# Editing a minibinder against Ly6/PLAUR domain-containing protein 1

Our target was the UPAR/Ly6 domain of human Ly6/PLAUR domain-containing protein 1.

Target sequence: CYQCEEFQLNNDCSSPEFIVNCTVNVQDMCQKEVMEQSAGIMYRKSCASSAACLIASAGYQSFCSPGKLNSVCISCCNTPLCN

Starting binder: SQEERVIRALENIKYPEEIIEVLEFLERLLKFFPNSIRAFRLAKRYIEVLIDKLKKIKNKEIRKTIKRIIKIAEEVDTKVAKELKELLEKVLEA

In silico complex, binder last:
Amino acid sequence: CYQCEEFQLNNDCSSPEFIVNCTVNVQDMCQKEVMEQSAGIMYRKSCASSAACLIASAGYQSFCSPGKLNSVCISCCNTPLCN
Amino acid sequence: SQEERVIRALENIKYPEEIIEVLEFLERLLKFFPNSIRAFRLAKRYIEVLIDKLKKIKNKEIRKTIKRIIKIAEEVDTKVAKELKELLEKVLEA
């Protein structure tokens, strides 16, 4: 997975320096959070467990409005560097 | 229902790393939406489901994250933020 633990303004963390190995048998997903603000798009990427992805996705569901300010959306995937 | 799936997922998580992931999600949610009563209600609901696990697990990183969430709630003057703070303080006292 790519990992940048704090939201990065206009940096989607897709460079080799952000590549990490996740915790074996616990974190089997890659996670990406995207926040749209007036200053730009903020990204956060990390390893995640399947349970945490389900919980966070459901929690953000009502706060995710693509194309609107102050929208936070999350996605998860299970292939190498898919975030 | 989606809520039932989330509640079961919260009840069935077993690793401290998973708990930290959930708590850090709640921390980010409340930091991004500090004036949202809905965000604080969601956080309170998730903590209520986790409270027995949180009281039993004496993990340093979990306790640090809980303290950060309390600090966020202290800065918000709403009933639900106060209730969330009080709930988390009970966890730290256990």
């Amino acid at each position: 997975c790519y990992q940048c633990e704090e939201f990065q303004l206009n940096n989607d963390c897709s460079s080799p320096e952000f590549i990490v190995n996740c915790t074996v048998n616990v974190q089997d997903m890659c996670q990406k959070e995207v926040m749209e603000q007036s200053a730009g798009i903020m990204y956060r990427k990390s390893c995640a467990s399947s349970a945490a992805c389900l919980i966070a996705s459901a929690g953000y569901q009502s706060f995710c409005s693509p194309g609107k300010l102050n929208s936070v959306c999350i996605s998860c995937c299970n292939t190498p560097l898919c975030n | 229902s989606q809520e039932e799936r989330v509640i079961r997922a919260l009840e069935n998580i077993k690793y401290p790393e998973e708990i930290i992931e959930v708590l850090e999600f709640l921390e980010r949610l409340l930091k991004f939406f500090p004036n949202s009563i809905r965000a604080f209600r969601l956080a309170k609901r998730y903590i209520e489901v986790l409270i027995d696990k949180l009281k039993k697990i004496k993990n340093k990183e979990i306790r640090k994250t809980i303290k950060r969430i309390i600090k966020i709630a202290e800065e918000v003057d709403t009933k639900v933020a106060k209730e969330l703070k009080e709930l988390l303080e009970k966890v730290l006292e256990a």

Every structure and outcome here was computed, not measured, with each effect coming from a comparison of predicted interfaces.

## The binder's second and third helices and nearby loops

We begin with Y15L, R28Y, R38H and L42N, which together gave a predicted loss. On the binder's second helix, Arg28 had formed a salt bridge with target Glu33; tyrosine instead lay against target Phe7, Met35 and Arg44. On the third helix, His38 gave up hydrogen bonding to target Ser62, while Asn42 found hydrogen bonds to target Gly59 and Tyr60. Binder Leu15 kept the loop's contact with target Val26. The starting binder remained the incumbent, our best so far and the base for the next design.

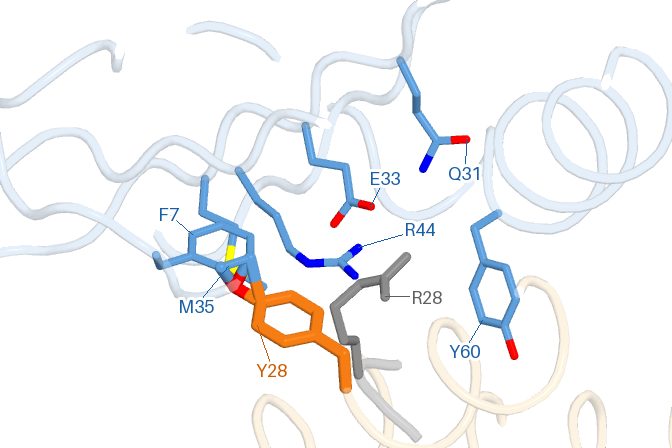
R28Y, with the old side chain in gray, the new one in orange, and target residues including Phe7, Glu33 and Arg44 in blue. Here and below, any dashes link polar atoms that lie close in one sampled model; a bond that most other predictions lack is treated as absent in the text.

Next came F25K, F32T and L42I, and this design scored below the incumbent. Binder Phe25 had covered Ala56, Gly59 and Tyr60 on a target helix, and binder Phe32 had touched target Met35. A charged lysine plausibly suited that largely nonpolar surface poorly, but the complex was too uncertain to show new contacts.

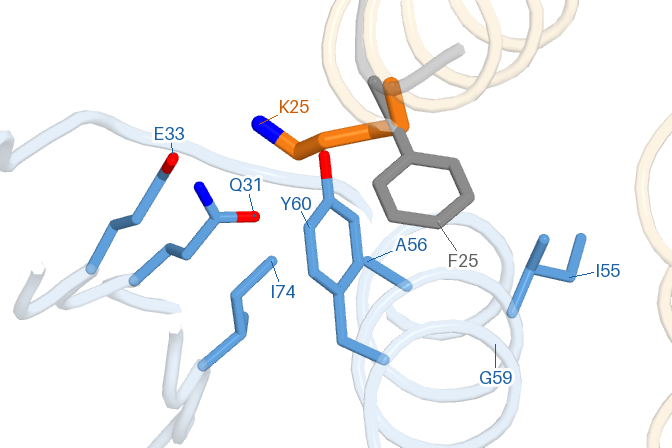
F25K near target Ala56, Gly59 and Tyr60.

With Y15E, F32L and R38E, predicted affinity rose. Binder Leu32 reached target Phe7 as well as Met35, both natural partners for a greasy side chain. Binder Glu38 still hydrogen-bonded to target Ser62, and binder Glu15 stayed against target Val26. The binder's unedited Glu17 also picked up target Thr23 and Val26. No single edit could claim the credit, and all three went into the new incumbent.

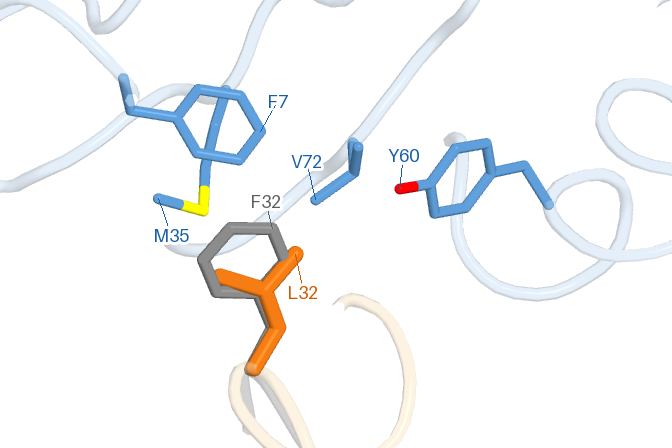
F32L with target Phe7, Met35, Tyr60 and Val72.

E17Q, L29F and K64R left predicted affinity about level. Binder Gln17 kept a hydrogen bond to target Thr23 but lost the one to Gln27. Binder Phe29 added target Gly59 just as binder Phe25 let go of it, so contacts may simply have been redistributed. Binder position 64 had no lasting partner on the target. The incumbent stayed.

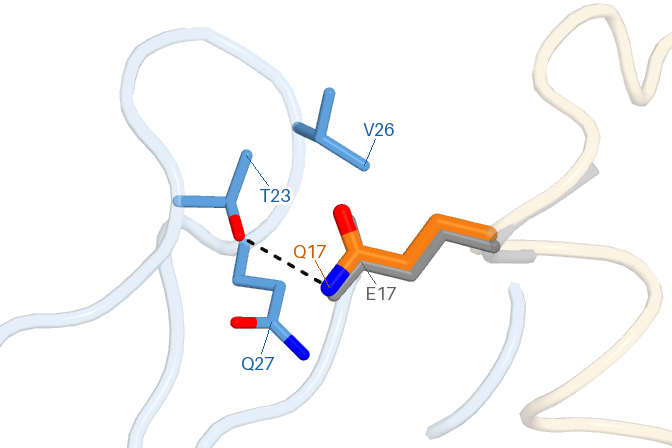
E17Q beside target Thr23, Val26 and Gln27.

The combination of F40W, L42I, T65I and E93N brought a predicted gain. Of these binder residues, only Ile42 steadily touched the target, at Gly59, as leucine had. Nearby, binder Tyr46 gained hydrogen bonds to the backbone of target Ile55 and Gly59. Perhaps the third helix settled differently, though the edited residues' own contacts did not explain the gain. All four edits were carried forward.

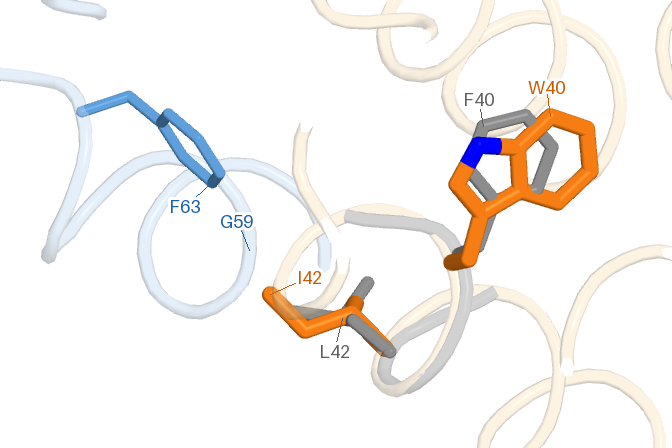
L42I and F40W, shown with target Gly59 and Phe63.

For Q2N, I13L and F33Y, the predicted effect was neutral. In the binder's loops, Tyr33 hydrogen-bonded to the backbone of target Asn70 and Val72, and Leu13 met target Ile55. Binder Asn2, however, lost touch with target Ala58. New hydrogen bonds were no guarantee of progress, and the incumbent held.

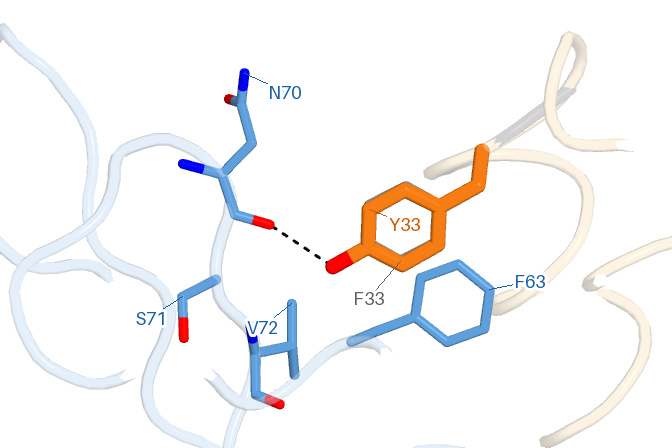
F33Y near target Phe63, Asn70 and Val72.

## The target's strands around Glu33 and Arg44

Predicted affinity fell with E21Y, R28Y and L32F. Binder Glu21 had hydrogen-bonded to target Gln27 and Ser49; tyrosine bonded to target Gln31 instead. Binder Tyr28 again gave up the salt bridge to target Glu33, while binder Phe32 touched target Phe7 and Met35. The rings found surfaces to rest on, but apparently that did not repay the polar contacts they displaced.

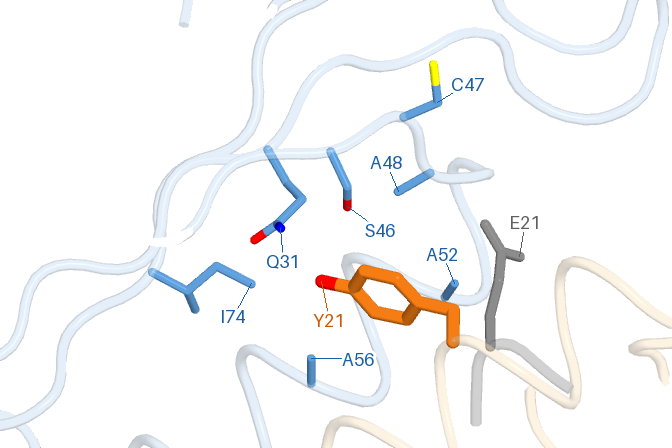
E21Y among target Gln31, Ala48, Ala52 and Ala56.

A design carrying Q2E, E15F, E17M and R28Y scored far below the incumbent. Binder positions 2 and 15 kept their partners, but Met17 lost the hydrogen bonds to target Thr23 and Gln27. The salt bridge to target Glu33 went too, as did binder Tyr46's bonds to the target backbone. These polar losses may have added up.

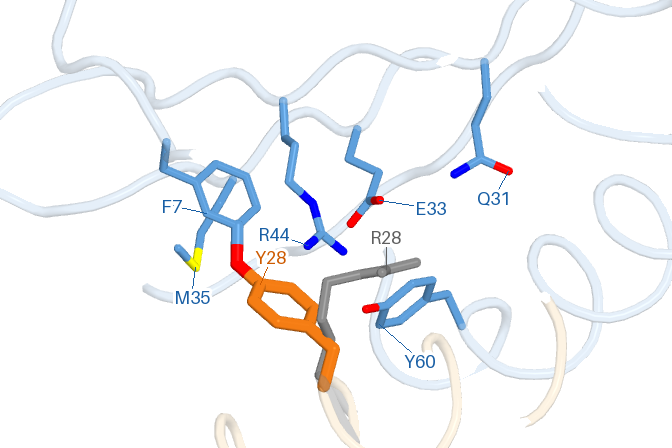
R28Y with target Phe7, Glu33 and Arg44.

## The target's helix and the patch around Met35

R5V, A9H, F25M and E38T produced a large predicted loss. On the binder's first helix, Val5 and His9 both leaned on target Leu54. But binder Met25 no longer reached target Gly59, and binder Thr38 lacked the hydrogen bond to target Ser62. A flexible methionine may have covered the target helix less well than a flat ring.

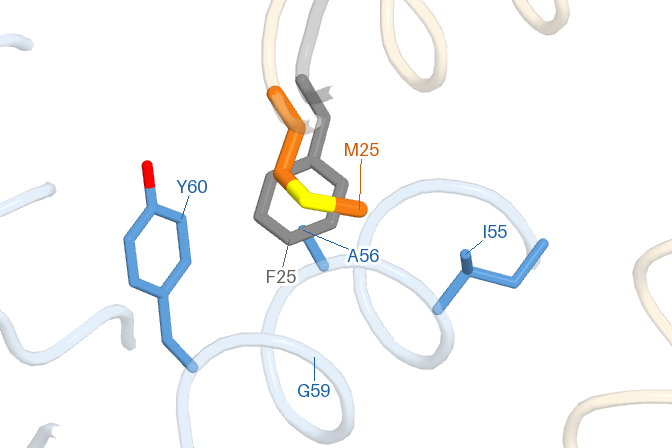
F25M against target Ile55, Ala56, Gly59 and Tyr60.

Then came R28Q, L32V and Y46T, whose predicted effect was strongly negative. The binder could not be placed reliably, so we knew only what had been removed: the charge facing target Glu33, the leucine on target Met35, and the tyrosine bonded to the backbone of target Ile55 and Gly59. The shorter replacements may have lacked the reach.

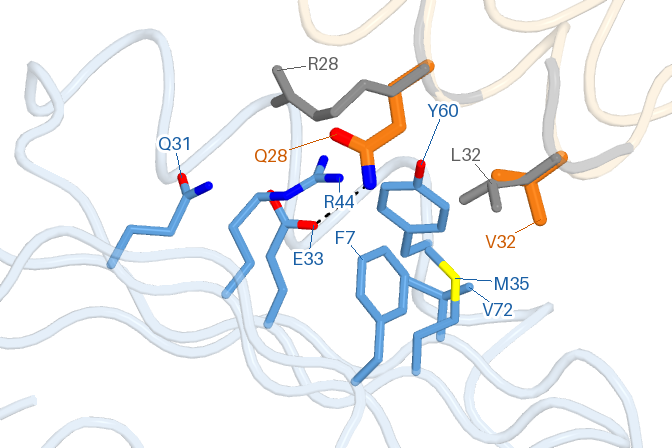
R28Q and L32V near target Glu33, Met35 and Arg44.

With R5Y, E21T, F25L and Y46V, predicted affinity fell steeply. Binder Arg5 had only brushed target Leu54, but binder Glu21, Phe25 and Tyr46 had engaged target residues from Ala48 to Tyr60. Shrinking them together probably removed too much, though there was no trustworthy arrangement to inspect.

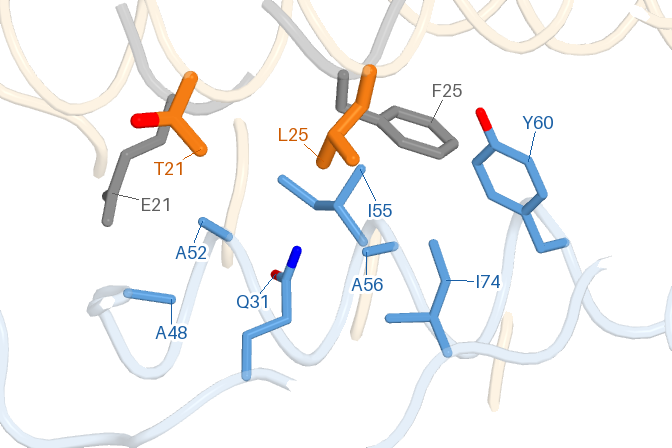
F25L and E21T with target Ala48, Ala52, Ala56 and Tyr60.

The edits F25V, A39P and K55E scored far below the incumbent. Binder Val25 retained only target Ala56, abandoning Gly59 and Tyr60. Binder Pro39 rested on target Phe63, and binder position 55 stayed clear of the interface. The missing ring was one suspect; another was proline, which can disturb a helix's backbone hydrogen bonding.

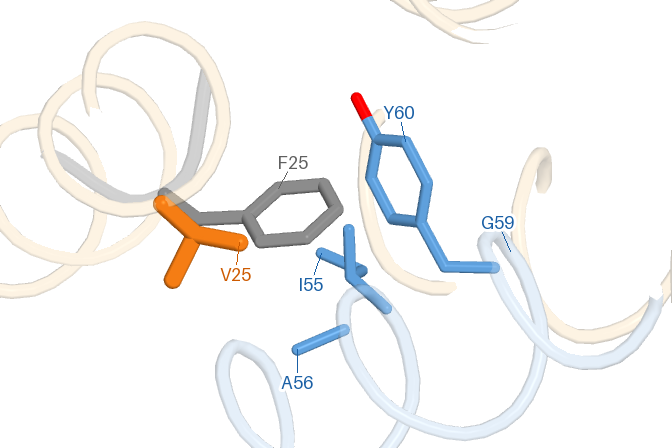
F25V beside target Ala56, Gly59 and Tyr60.

From I13W, L32V and E38W came a large predicted loss, with no dependable placement of the binder. Bulky tryptophans replaced an isoleucine that had grazed target Ala51 and a glutamate bonded to target Ser62, while the side chain facing target Met35 was shortened. Crowding and lost reach were both possible, but no contacts could settle it.

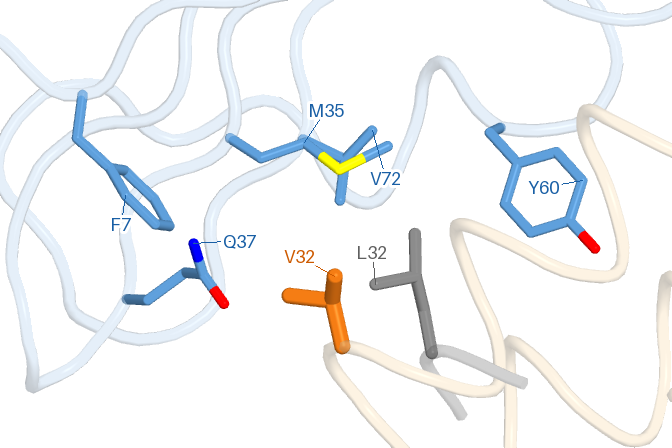
L32V near target Phe7, Met35 and Val72.

R5K, F25Q and L32T had a strongly negative predicted effect. Binder Lys5 skimmed target Leu54, as arginine had. Binder Gln25 hydrogen-bonded to target Glu33 and touched Tyr60 and Ile74, but left target Ala56 and Gly59. Binder Thr32 hardly reached target Met35. Polar side chains seemed poor substitutes at these two hydrophobic positions.

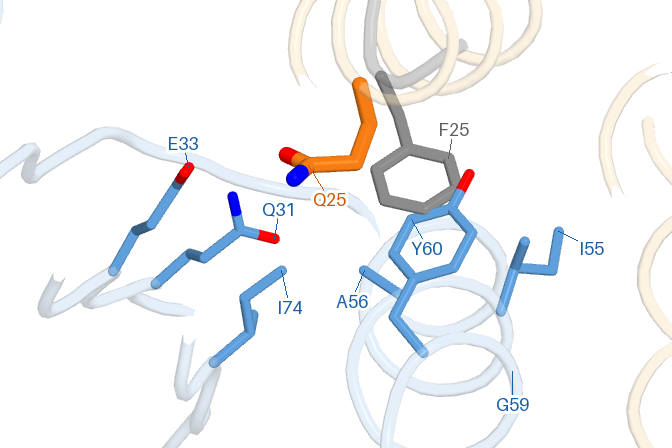
F25Q among target Glu33, Ala56, Tyr60 and Ile74.

## The target's Val26 loop and Arg44 strand

E18Y, F25M and R28D gave a predicted loss. Binder position 18 moved from target Ser49 to Val26, and binder Met25 again missed target Gly59. Binder Asp28 formed a salt bridge with target Arg44, whose positive charge had previously sat close to the binder's arginine. That pairing was chemically sensible, yet the incumbent stood.

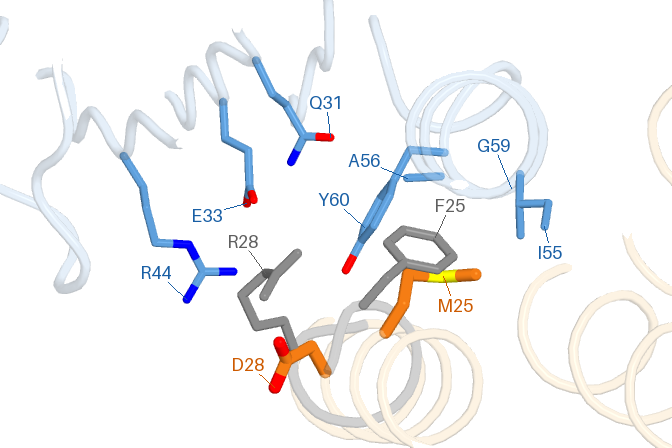
F25M and R28D with target Glu33, Arg44, Ala56 and Tyr60.

The design with E18L, E21T and R28E scored about even with the incumbent and was not kept. Binder Glu28 paired with target Arg44 and hydrogen-bonded to Tyr60, although it sat near the like charge of target Glu33. Binder Thr21 lost glutamate's hydrogen bonds, while binder Leu18 settled on target Ala52, perhaps compensating. With both charges on the target here, binder position 28 could apparently pair either way.

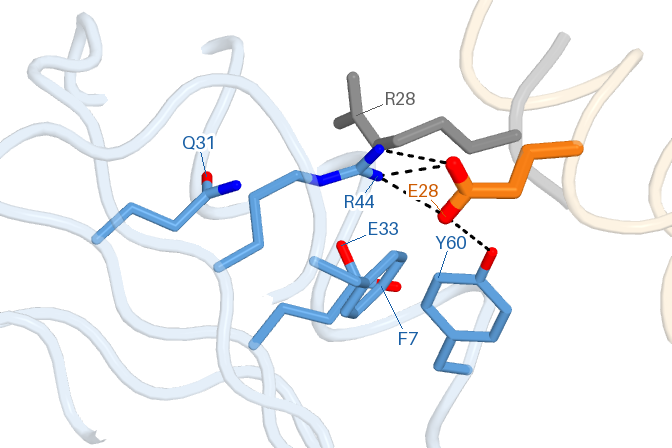
R28E near target Glu33, Arg44 and Tyr60.

For E15L, E17I and A39M, the predicted effect was positive. Binder Ala39 had scarcely reached target Phe63; methionine lay against both target Tyr60 and Phe63, aromatic rings well suited to its long nonpolar chain. Binder Leu15 stayed on target Val26, while binder Ile17 gave up the hydrogen bonds to target Thr23 and Gln27, suggesting that they were dispensable. Better hydrophobic contact was a plausible explanation, though no edit was isolated. This design became the incumbent.

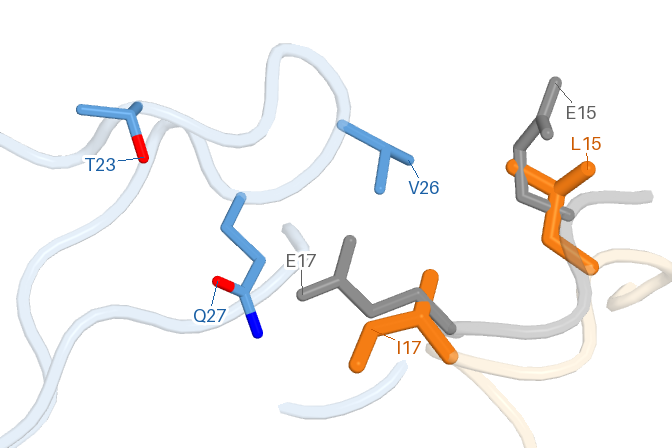
E17I and E15L beside target Thr23, Val26 and Gln27.

## The binder's first and second helices

With R5A, I13S and E21Y, predicted affinity fell sharply. Binder Arg5 and Ile13 had only grazed the target helix, whereas binder Glu21 had hydrogen-bonded to target Gln27 and Ser49. Tyrosine may again have been an awkward fit there, but the modelled complex was too doubtful to tell.

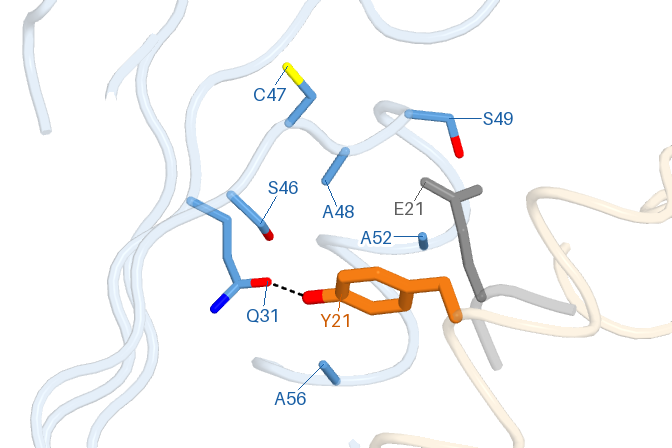
E21Y with target Ala48, Ser49 and Ala52.

R5G, A9Y and R28W brought a large predicted loss and no reliable binding geometry. Binder Ala9 had sat against target Ile55, where tyrosine might not fit, and tryptophan could not replace the salt bridge to target Glu33. Glycine may also have loosened the binder's first helix.

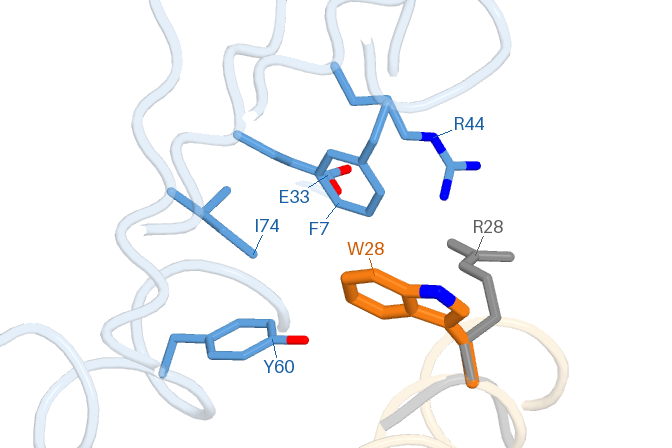
R28W, with the old binder laid onto the new pose, near target Phe7, Glu33 and Arg44.

## The whole interface

The best design overall was the incumbent established by E15L, E17I and A39M. Relative to the start, it carried Y15L, E17I, F32L, R38E, A39M, F40W, L42I, T65I and E93N. It scored far above the starting binder, and its interface was predicted with moderate confidence.

Final binder: SQEERVIRALENIKLPIEIIEVLEFLERLLKLFPNSIEMWRIAKRYIEVLIDKLKKIKNKEIRKIIKRIIKIAEEVDTKVAKELKELLEKVLNA

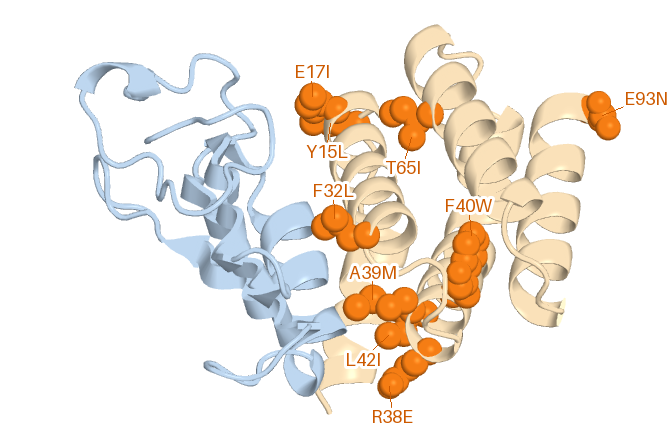
The final complex, with the target in pale blue, the binder in pale orange, and side chains that differ from the start as orange spheres.

So what did this target want? Edits always came in groups, so the lessons are inferences. The predictions favored hydrophobic cover along the target helix: binder Val6, Ala9, Leu10 and Tyr46 on target Ile55, binder Phe25 on target Ala56 and Tyr60, and binder Met39 and Ile42 on target Tyr60 and Phe63. Binder leucines at 29 and 32 extended that cover to target Met35.

Alongside it, they favored binder Glu21 hydrogen-bonding to target Gln27 and Ser49, although threonine was tolerated in one combination. They also favored a long, charged side chain at binder position 28, either arginine for target Glu33 or, in one level-scoring design, glutamate for target Arg44.

What they disfavored were designs that replaced binder Phe25, shrank Tyr46, put valine or threonine at 32, or put rings at 9, 21 or 28. Every design that altered binder Arg5 also lost heavily, which its faint contact did not explain. Above all, the predictions favored keeping the binder's aromatic rings on the target helix and building nonpolar contact around them.